# Fitting a nanobody to a Ner DNA-binding domain

The surface covered by this nanobody is mostly helical and rich in charge. It belongs to a Ner winged helix-turn-helix DNA-binding domain-containing protein from Azospirillum, and it combines a cluster of aspartates, several arginines and some exposed hydrophobic side chains.

Target sequence: MAKPVVPLDPADRRDWVISALRRKGSSMRQIAFQIGVCPQAVAQALHLPSARIEAALAEKLELAVQDLFPERYRADGTRLCRTRLPDRKAA

Starting nanobody: EVKLVESGGGLVQPGGSLRLSCAASGSIFSLDEMGWYRQTPGKQRDLVADITIRGYIYYGDSVKGRFTISRDNTKNTVYLQMNSLKPEDTAVYYCYGEDDDLQEYWGQGTQVTVSS

Co-folded model of the target and the binder:
Amino acid sequence: MAKPVVPLDPADRRDWVISALRRKGSSMRQIAFQIGVCPQAVAQALHLPSARIEAALAEKLELAVQDLFPERYRADGTRLCRTRLPDRKAA
Amino acid sequence: EVKLVESGGGLVQPGGSLRLSCAASGSIFSLDEMGWYRQTPGKQRDLVADITIRGYIYYGDSVKGRFTISRDNTKNTVYLQMNSLKPEDTAVYYCYGEDDDLQEYWGQGTQVTVSS
Repeated sequence: MAKPVVPLDPADRRDWVISALRRKGSSMRQIAFQIGVCPQAVAQALHLPSARIEAALAEKLELAVQDLFPERYRADGTRLCRTRLPDRKAA
Repeated sequence: EVKLVESGGGLVQPGGSLRLSCAASGSIFSLDEMGWYRQTPGKQRDLVADITIRGYIYYGDSVKGRFTISRDNTKNTVYLQMNSLKPEDTAVYYCYGEDDDLQEYWGQGTQVTVSS
């Protein structure tokens, strides 16, 4: 397989990431240890944006971060600015 | 809380088959990841196979094509069908599980011995 297809659905993506990390000899717990955060923070990054954890996951998986989280990054890798969730929606 | 109970180990001749089972009890929610590690004396545990709750599967290179992992989410049970067994598959096999907070759960292990 030349390129993996990362699921867009958050629950499927979580499971995909779990399995993909195992193929790289790692795990979400190992990522947490390596970057100095608690395991729950890594699990949460699959639901709530965290640039640091996203980068660590992408690096281990040998993916561009925009390929792992396409809804959080532009195609050129520029992070979309999302500091707050929905309270900025037009009524 | 969550307790993992393995079964199905034993002694088998080279080329034979065994089926391991591991049931999670003491919890009503499913484990996001379940799988099997194996360990020989003096070595670290090696990941044999792993399956997520949505069915994503990993196999270690030494068992790919010979072993099949599956799970029954309604029973919180993971299975490992081991075919074409070789002497180098001899190890203690540990059931492994991980919940959605990444808490680890381990079984006590079951011995698999492949010998003539």

Residues are numbered sequentially along each chain, with no antibody scheme. The binder's CDR2 loop lies along the target helix bearing Asp15, Trp16 and Ser19, while CDR3 reaches target Arg29 and Gln40. All structures and changes in binding here are computed, not measured in the lab. Each mutant of the binder is built on and compared with the reference, the best design so far, which is initially the starting nanobody.

## 1. Position 53

What does histidine in place of Ile53 do?

Predicted affinity rises, and this mutant becomes the reference. Both side chains only graze target Asp15 from CDR2, and binder Asp32 stops packing against target Arg14, so the contacts do not explain the gain.

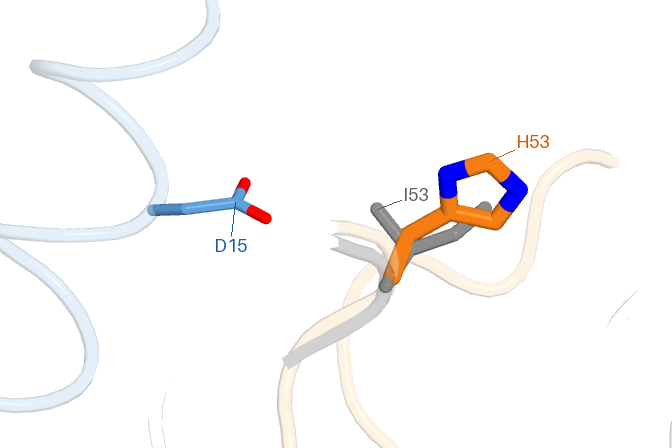
Histidine in place of Ile53 near target Asp15, with the old side chain gray, the new one orange and target residues blue. Each close-up shows one of several predicted models, with close polar atoms joined by dashes; the text goes by what most predictions agree on, which may be fewer bonds.

## 2. Positions 52 and 99

How does the binder fare with alanine in place of Thr52 and tryptophan in place of Asp99?

Its predicted affinity falls sharply, and no reliable pose emerges. In the reference, Thr52 of CDR2 hydrogen-bonds to target Asp15 and packs against it and Ile18, whereas Asp99 of CDR3 only brushes target Arg14. Alanine lacks the hydroxyl for that bond, although the bulky tryptophan could also be responsible.

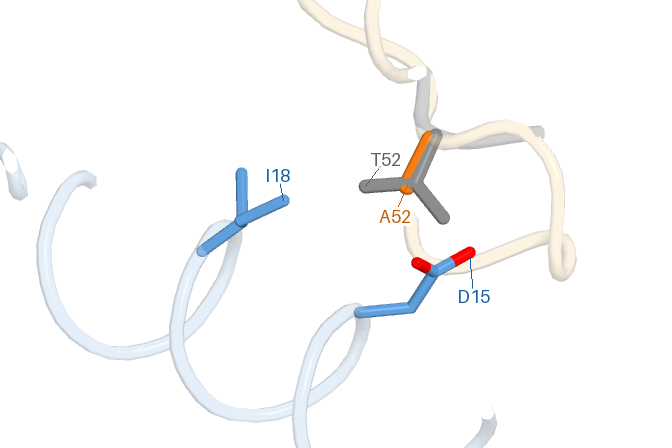
Alanine in place of Thr52, overlaid on the reference pose beside target Asp15 and Ile18.

## 3. Positions 52 and 58

What about serine in place of Thr52, with leucine in place of Tyr58?

Predicted affinity falls steeply, leaving the binder's placement uncertain. Serine keeps a hydroxyl but lacks threonine's methyl group, and leucine removes the CDR2 ring that lies against target Arg22 and Arg23. Lost packing at either site could account for the result.

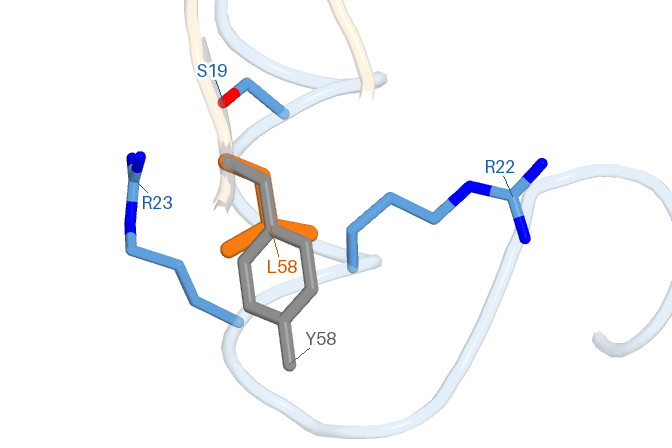
Leucine in place of Tyr58, overlaid on the reference pose with target Ser19, Arg22 and Arg23.

## 4. Positions 52 and 100

What follows from tyrosine in place of Thr52 and asparagine in place of Asp100?

Predicted affinity falls. Tyr52 packs against target Asp15, Ile18 and Ser19, trading the hydrogen bond to Asp15 for one to the Ser19 backbone. In CDR3, Asn100 loses the backbone hydrogen bond to target Arg14.

Elsewhere, binder Tyr37 and Asp50 lose their polar links to target Arg22, and binder Asp32 comes near the like-charged target Asp15. These shifts may outweigh the new contacts.

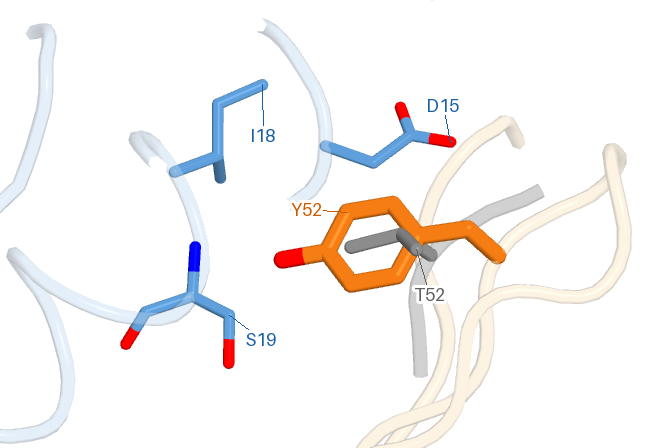
Tyrosine in place of Thr52, with target Asp15, Ile18 and Ser19.

## 5. Position 54

Does valine in place of Arg54 help or hurt?

Predicted affinity falls a long way, and the complex cannot be modelled with confidence. Arg54 in CDR2 forms salt bridges with target Asp9 and Asp12 and lies along Ala11, Asp12 and Asp15. Short, neutral valine probably lacks both the reach and the charge for this acidic patch.

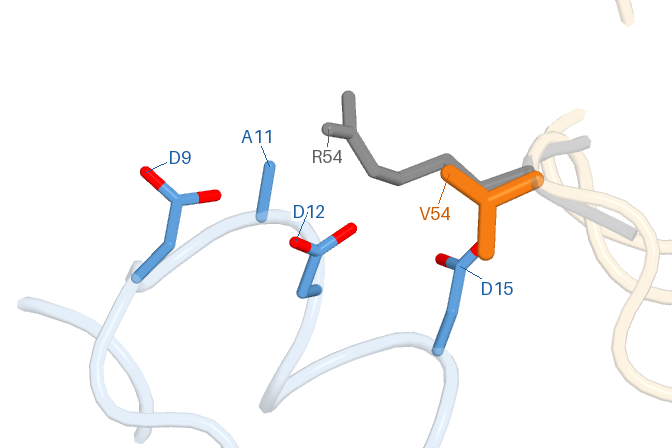
Valine in place of Arg54, overlaid on the reference pose with target Asp9, Ala11, Asp12 and Asp15.

## 6. Positions 32 and 52

What happens with tyrosine in place of Asp32 and arginine in place of Thr52?

There is a large fall in predicted affinity, with no dependable pose. Tyrosine cannot keep the salt bridge from Asp32 in CDR1 to target Arg14. Arginine could in principle pair with target Asp15, but may be too long for threonine's site.

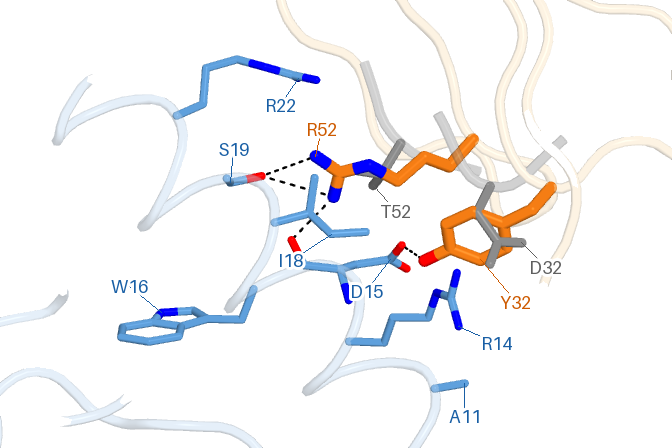
Arginine in place of Thr52 and tyrosine in place of Asp32, with target residues including Arg14, Asp15 and Ile18.

## 7. Positions 52 and 56

How does tyrosine in place of Thr52 combine with glutamine in place of Tyr56?

Predicted affinity falls heavily, and the pose is unresolved. Tyr56 of CDR2 rests against target Asp15 and Trp16 in the reference. Mutant 4 retains a pose with Tyr52, which suggests that losing the ring at 56 adds to the damage.

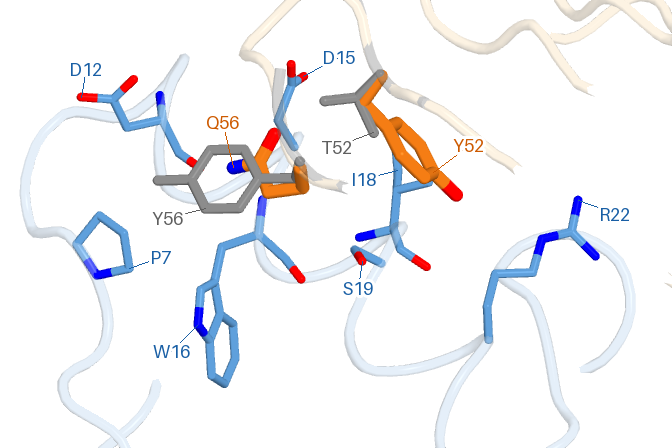
Tyrosine in place of Thr52 and glutamine in place of Tyr56, overlaid on the reference pose near target Asp15, Trp16 and Ile18.

## 8. Positions 96 and 104

What is the effect of phenylalanine in place of Tyr96 and glycine in place of Glu104?

This CDR3 pair brings a steep fall in predicted affinity and yields no trustworthy pose. Tyr96 only skims target Arg22 and Arg29, while Glu104 packs against Arg29 and forms a salt bridge with it. Losing the glutamate seems the likelier cause, though neither mutation is tested alone.

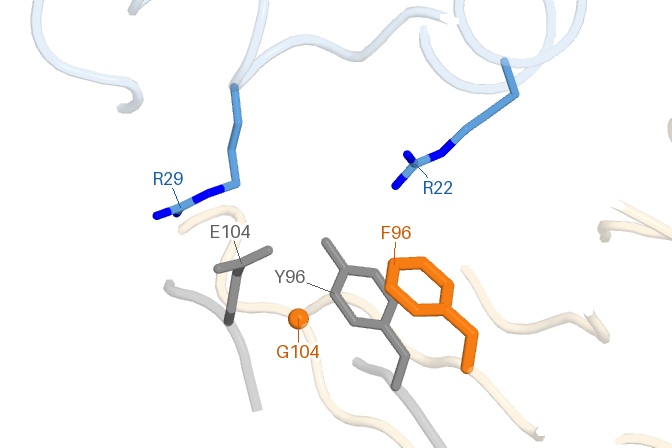
Phenylalanine in place of Tyr96 and glycine in place of Glu104, with target Arg22 and Arg29.

## 9. Positions 52 and 104

Where does tyrosine in place of Thr52 lead when paired with isoleucine in place of Glu104?

Predicted affinity falls far below that of the reference, and the binder has no clear placement. Isoleucine offers packing surface but no charge for target Arg29. That loss may compound the removal of threonine's hydrogen bond to target Asp15.

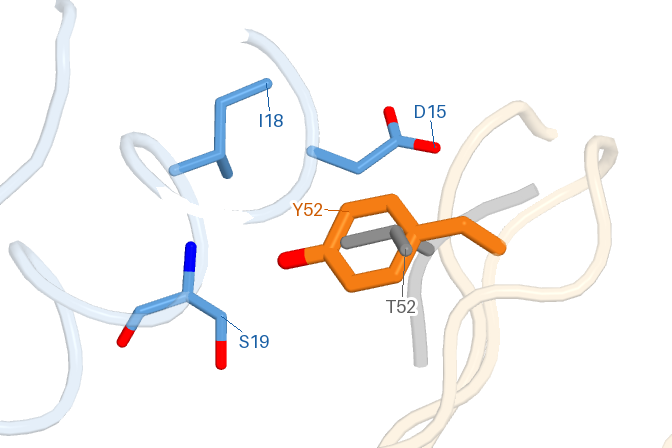
Tyrosine in place of Thr52 beside target Asp15, Ile18 and Ser19.

## 10. Positions 98 and 100

What comes of threonine in place of Glu98 and tyrosine in place of Asp100?

Predicted affinity rises, and both CDR3 mutations join His53 in the reference. Tyr100 keeps the backbone hydrogen bond to target Arg14, packs against Arg14 and His47, and hydrogen-bonds to His47. Thr98 makes no lasting contact, and target Arg22 loses its salt bridges to binder Glu98 and Asp50. The ring's contacts plausibly outweigh those losses, but the two mutations cannot be credited separately.

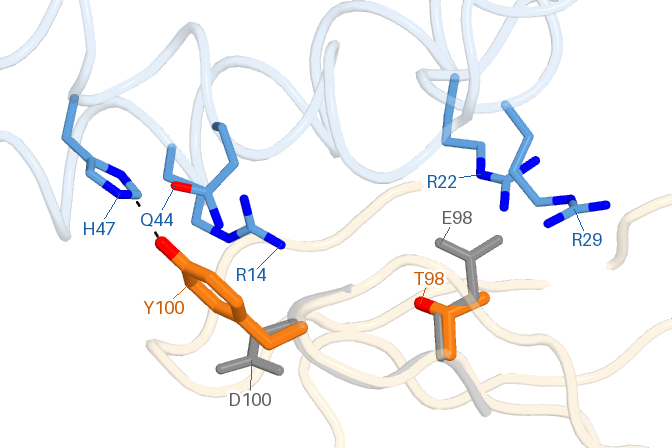
Tyrosine in place of Asp100 and threonine in place of Glu98, with target Arg14, Arg22, Arg29, Gln44 and His47.

## 11. Positions 55 and 101

How does the binder respond to leucine in place of Gly55 and tryptophan in place of Asp101?

Its predicted affinity rises, making this mutant the reference. Leu55 in CDR2, like the glycine, hardly meets target Asp15. In CDR3, Asp101 packs only against target Gln40, while Trp101 also reaches Gln44. Broader coverage of that helix may be the benefit, although leucine could contribute by restricting its loop.

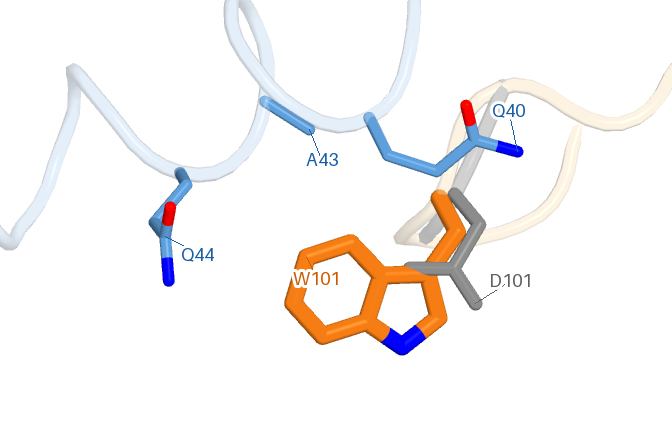
Tryptophan in place of Asp101, with target Gln40, Ala43 and Gln44.

## 12. Positions 101 and 104

What do asparagine in place of Trp101 and aspartate in place of Glu104 do?

Predicted affinity falls. Asn101 packs against target Gln40 and gains a backbone hydrogen bond there, but no longer reaches Gln44. Asp104 preserves the salt bridge to target Arg29, yet neither it nor binder Leu102 now packs against that arginine. The smaller side chains appear to cover too little surface.

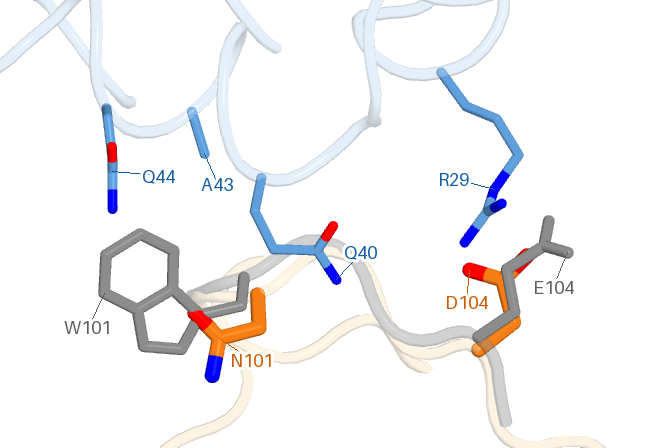
Asparagine in place of Trp101 and aspartate in place of Glu104, with target Arg29, Gln40, Ala43 and Gln44.

## 13. Positions 54 and 57

What results from threonine in place of Arg54 and histidine in place of Ile57?

The result is a large fall in predicted affinity. Thr54 hydrogen-bonds to target Asp15 but forfeits the salt bridges to Asp9 and Asp12. His57, also in CDR2, keeps a backbone hydrogen bond to target Ser19 and loses the one to Arg23. Together with mutant 5, this suggests that the acidic patch favors a long, positive side chain.

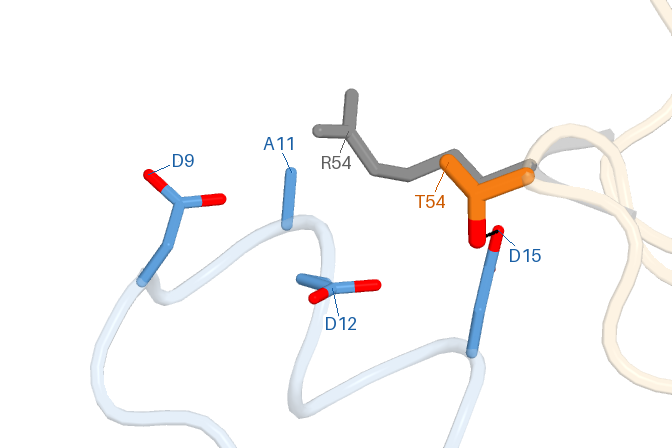
Threonine in place of Arg54, with target Asp9, Ala11, Asp12 and Asp15.

## 14. Position 56

How does histidine in place of Tyr56 compare with the reference?

Predicted affinity falls sharply. Histidine packs against target Asp15 and Trp16 just as tyrosine does, so the contacts leave the drop unexplained. Its smaller, more polar ring may be a poorer partner for the tryptophan.

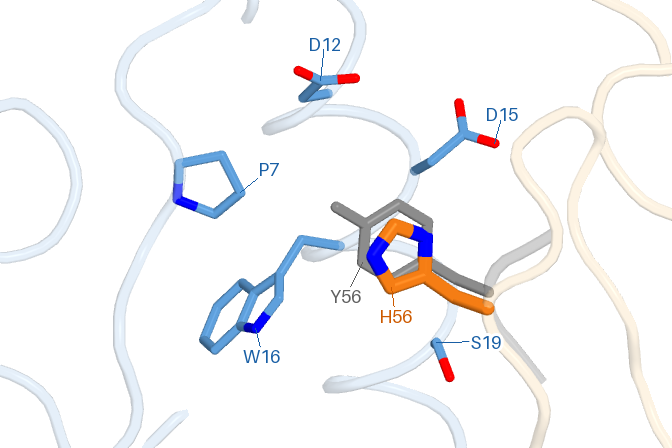
Histidine in place of Tyr56, with target Pro7, Asp12, Asp15, Trp16 and Ser19.

## 15. Positions 57 and 58

What changes with methionine in place of Ile57 and tryptophan in place of Tyr58?

The mutant's predicted affinity falls. Trp58 still lies against target Arg22 and Arg23, but the backbone hydrogen bond from position 57 to Arg23 disappears, as does the bond from binder Tyr37 to Arg22. The new side chains may disturb the local fit.

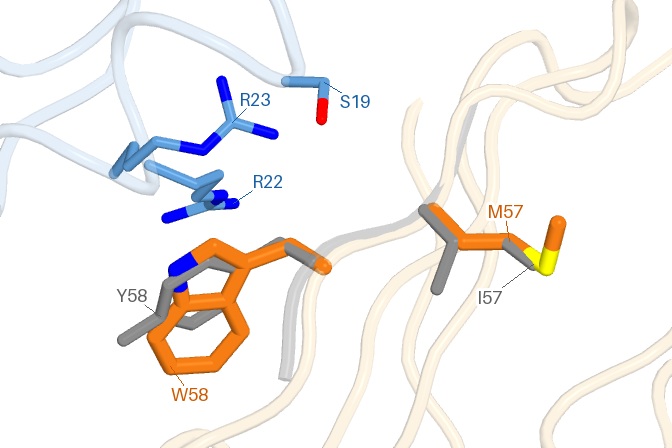
Tryptophan in place of Tyr58 and methionine in place of Ile57, with target Ser19, Arg22 and Arg23.

## 16. Positions 58 and 100

Do threonine in place of Tyr58 and tryptophan in place of Tyr100 help or hurt?

With this pair, predicted affinity falls. Thr58 packs against target Arg22 and Arg23 and adds hydrogen bonds to Ser19, while binder Ile57 loses its backbone bond to Arg23. Trp100 packs against target Arg14 and His47 but lacks tyrosine's hydrogen bond to His47. The added contacts apparently fail to replace what the tyrosines provide.

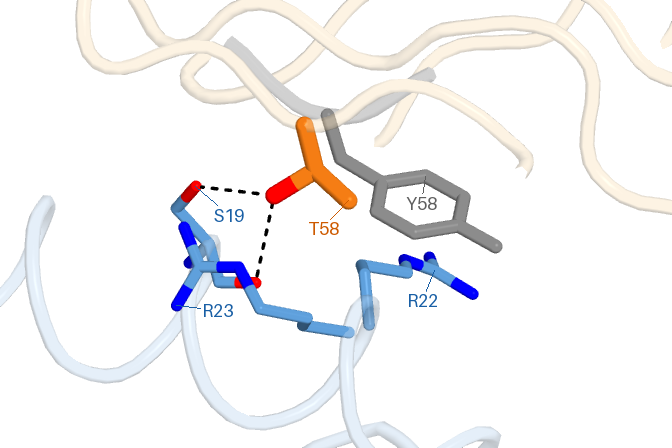
Threonine in place of Tyr58, with target Ser19, Arg22 and Arg23.

## 17. Positions 58 and 100

And isoleucine in place of Tyr58, with serine in place of Tyr100?

Predicted affinity falls steeply. Ser100 only brushes target Arg14 and Ala43, leaving His47 behind. Ile58 still packs against target Arg22 and Arg23, but binder Ile57 loses its backbone bonds to target Ser19 and Arg23, and binder Leu47 stops packing against Arg22. Both loops seem to lose their fit.

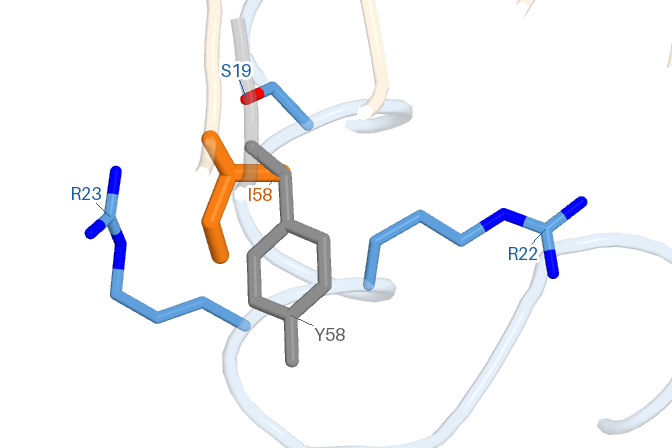
Isoleucine in place of Tyr58, with target Ser19, Arg22 and Arg23.

## 18. Positions 52 and 100

What happens with isoleucine in place of Thr52 and leucine in place of Tyr100?

A large fall in predicted affinity follows, and no convincing pose is found. Both mutations remove a hydroxyl, which probably costs the hydrogen bonds to target Asp15 and His47, respectively.

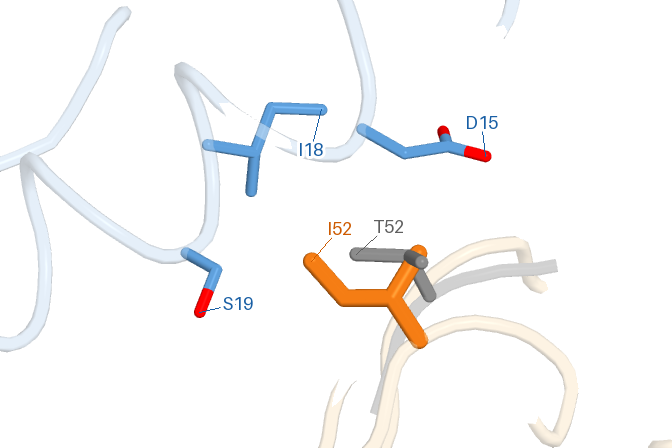
Isoleucine in place of Thr52, with target Asp15, Ile18 and Ser19.

## The resulting design

Mutant 11 is the best overall, with a confidently modelled interface and predicted affinity far above that of the starting nanobody. Its new residues are His53, Leu55, Thr98, Tyr100 and Trp101.

Final sequence: EVKLVESGGGLVQPGGSLRLSCAASGSIFSLDEMGWYRQTPGKQRDLVADITHRLYIYYGDSVKGRFTISRDNTKNTVYLQMNSLKPEDTAVYYCYGTDYWLQEYWGQGTQVTVSS

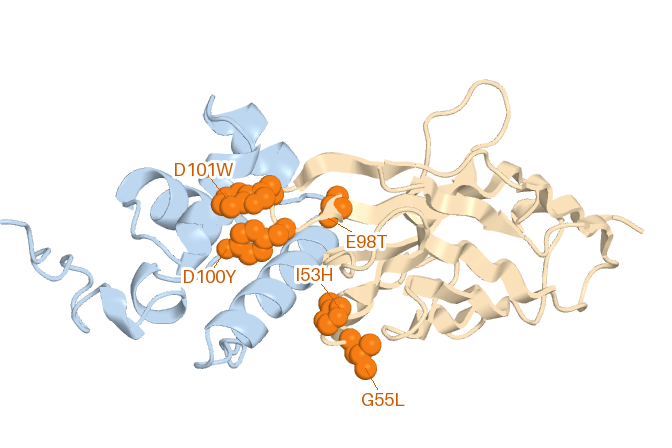
The final complex, with the target pale blue, the binder pale orange and side chains that differ from the start as orange spheres.

## What this target wants

In CDR2, the predictions favor arginine at 54 for target Asp9 and Asp12, and tyrosine at 56 against target Asp15 and Trp16. Single mutations support both, as well as histidine at 53, whose benefit is unexplained. Paired mutations suggest keeping the compact, hydroxyl-bearing Thr52 for target Asp15 and Ile18, and Ile57 and Tyr58 along target Ser19, Arg22 and Arg23.

In CDR3, again judging from pairs, they favor tyrosine at 100 for target Arg14 and His47, a broad ring at 101 across target Gln40 and Gln44, and glutamate at 104 for target Arg29. Binder Leu102 lies against target Met28, Arg29, Pro39 and Ala43, and binder Glu33, Tyr37, Leu47 and Asp50 surround target Arg22, though none of these binder positions is varied.

The predictions argue against removing the charge at 54 or 104, replacing Thr52, or assuming that one aromatic ring can stand in for another. They do not favor acidic residues everywhere: despite the target's arginines, the best design gives up those at 98, 100 and 101 while gaining aromatic packing.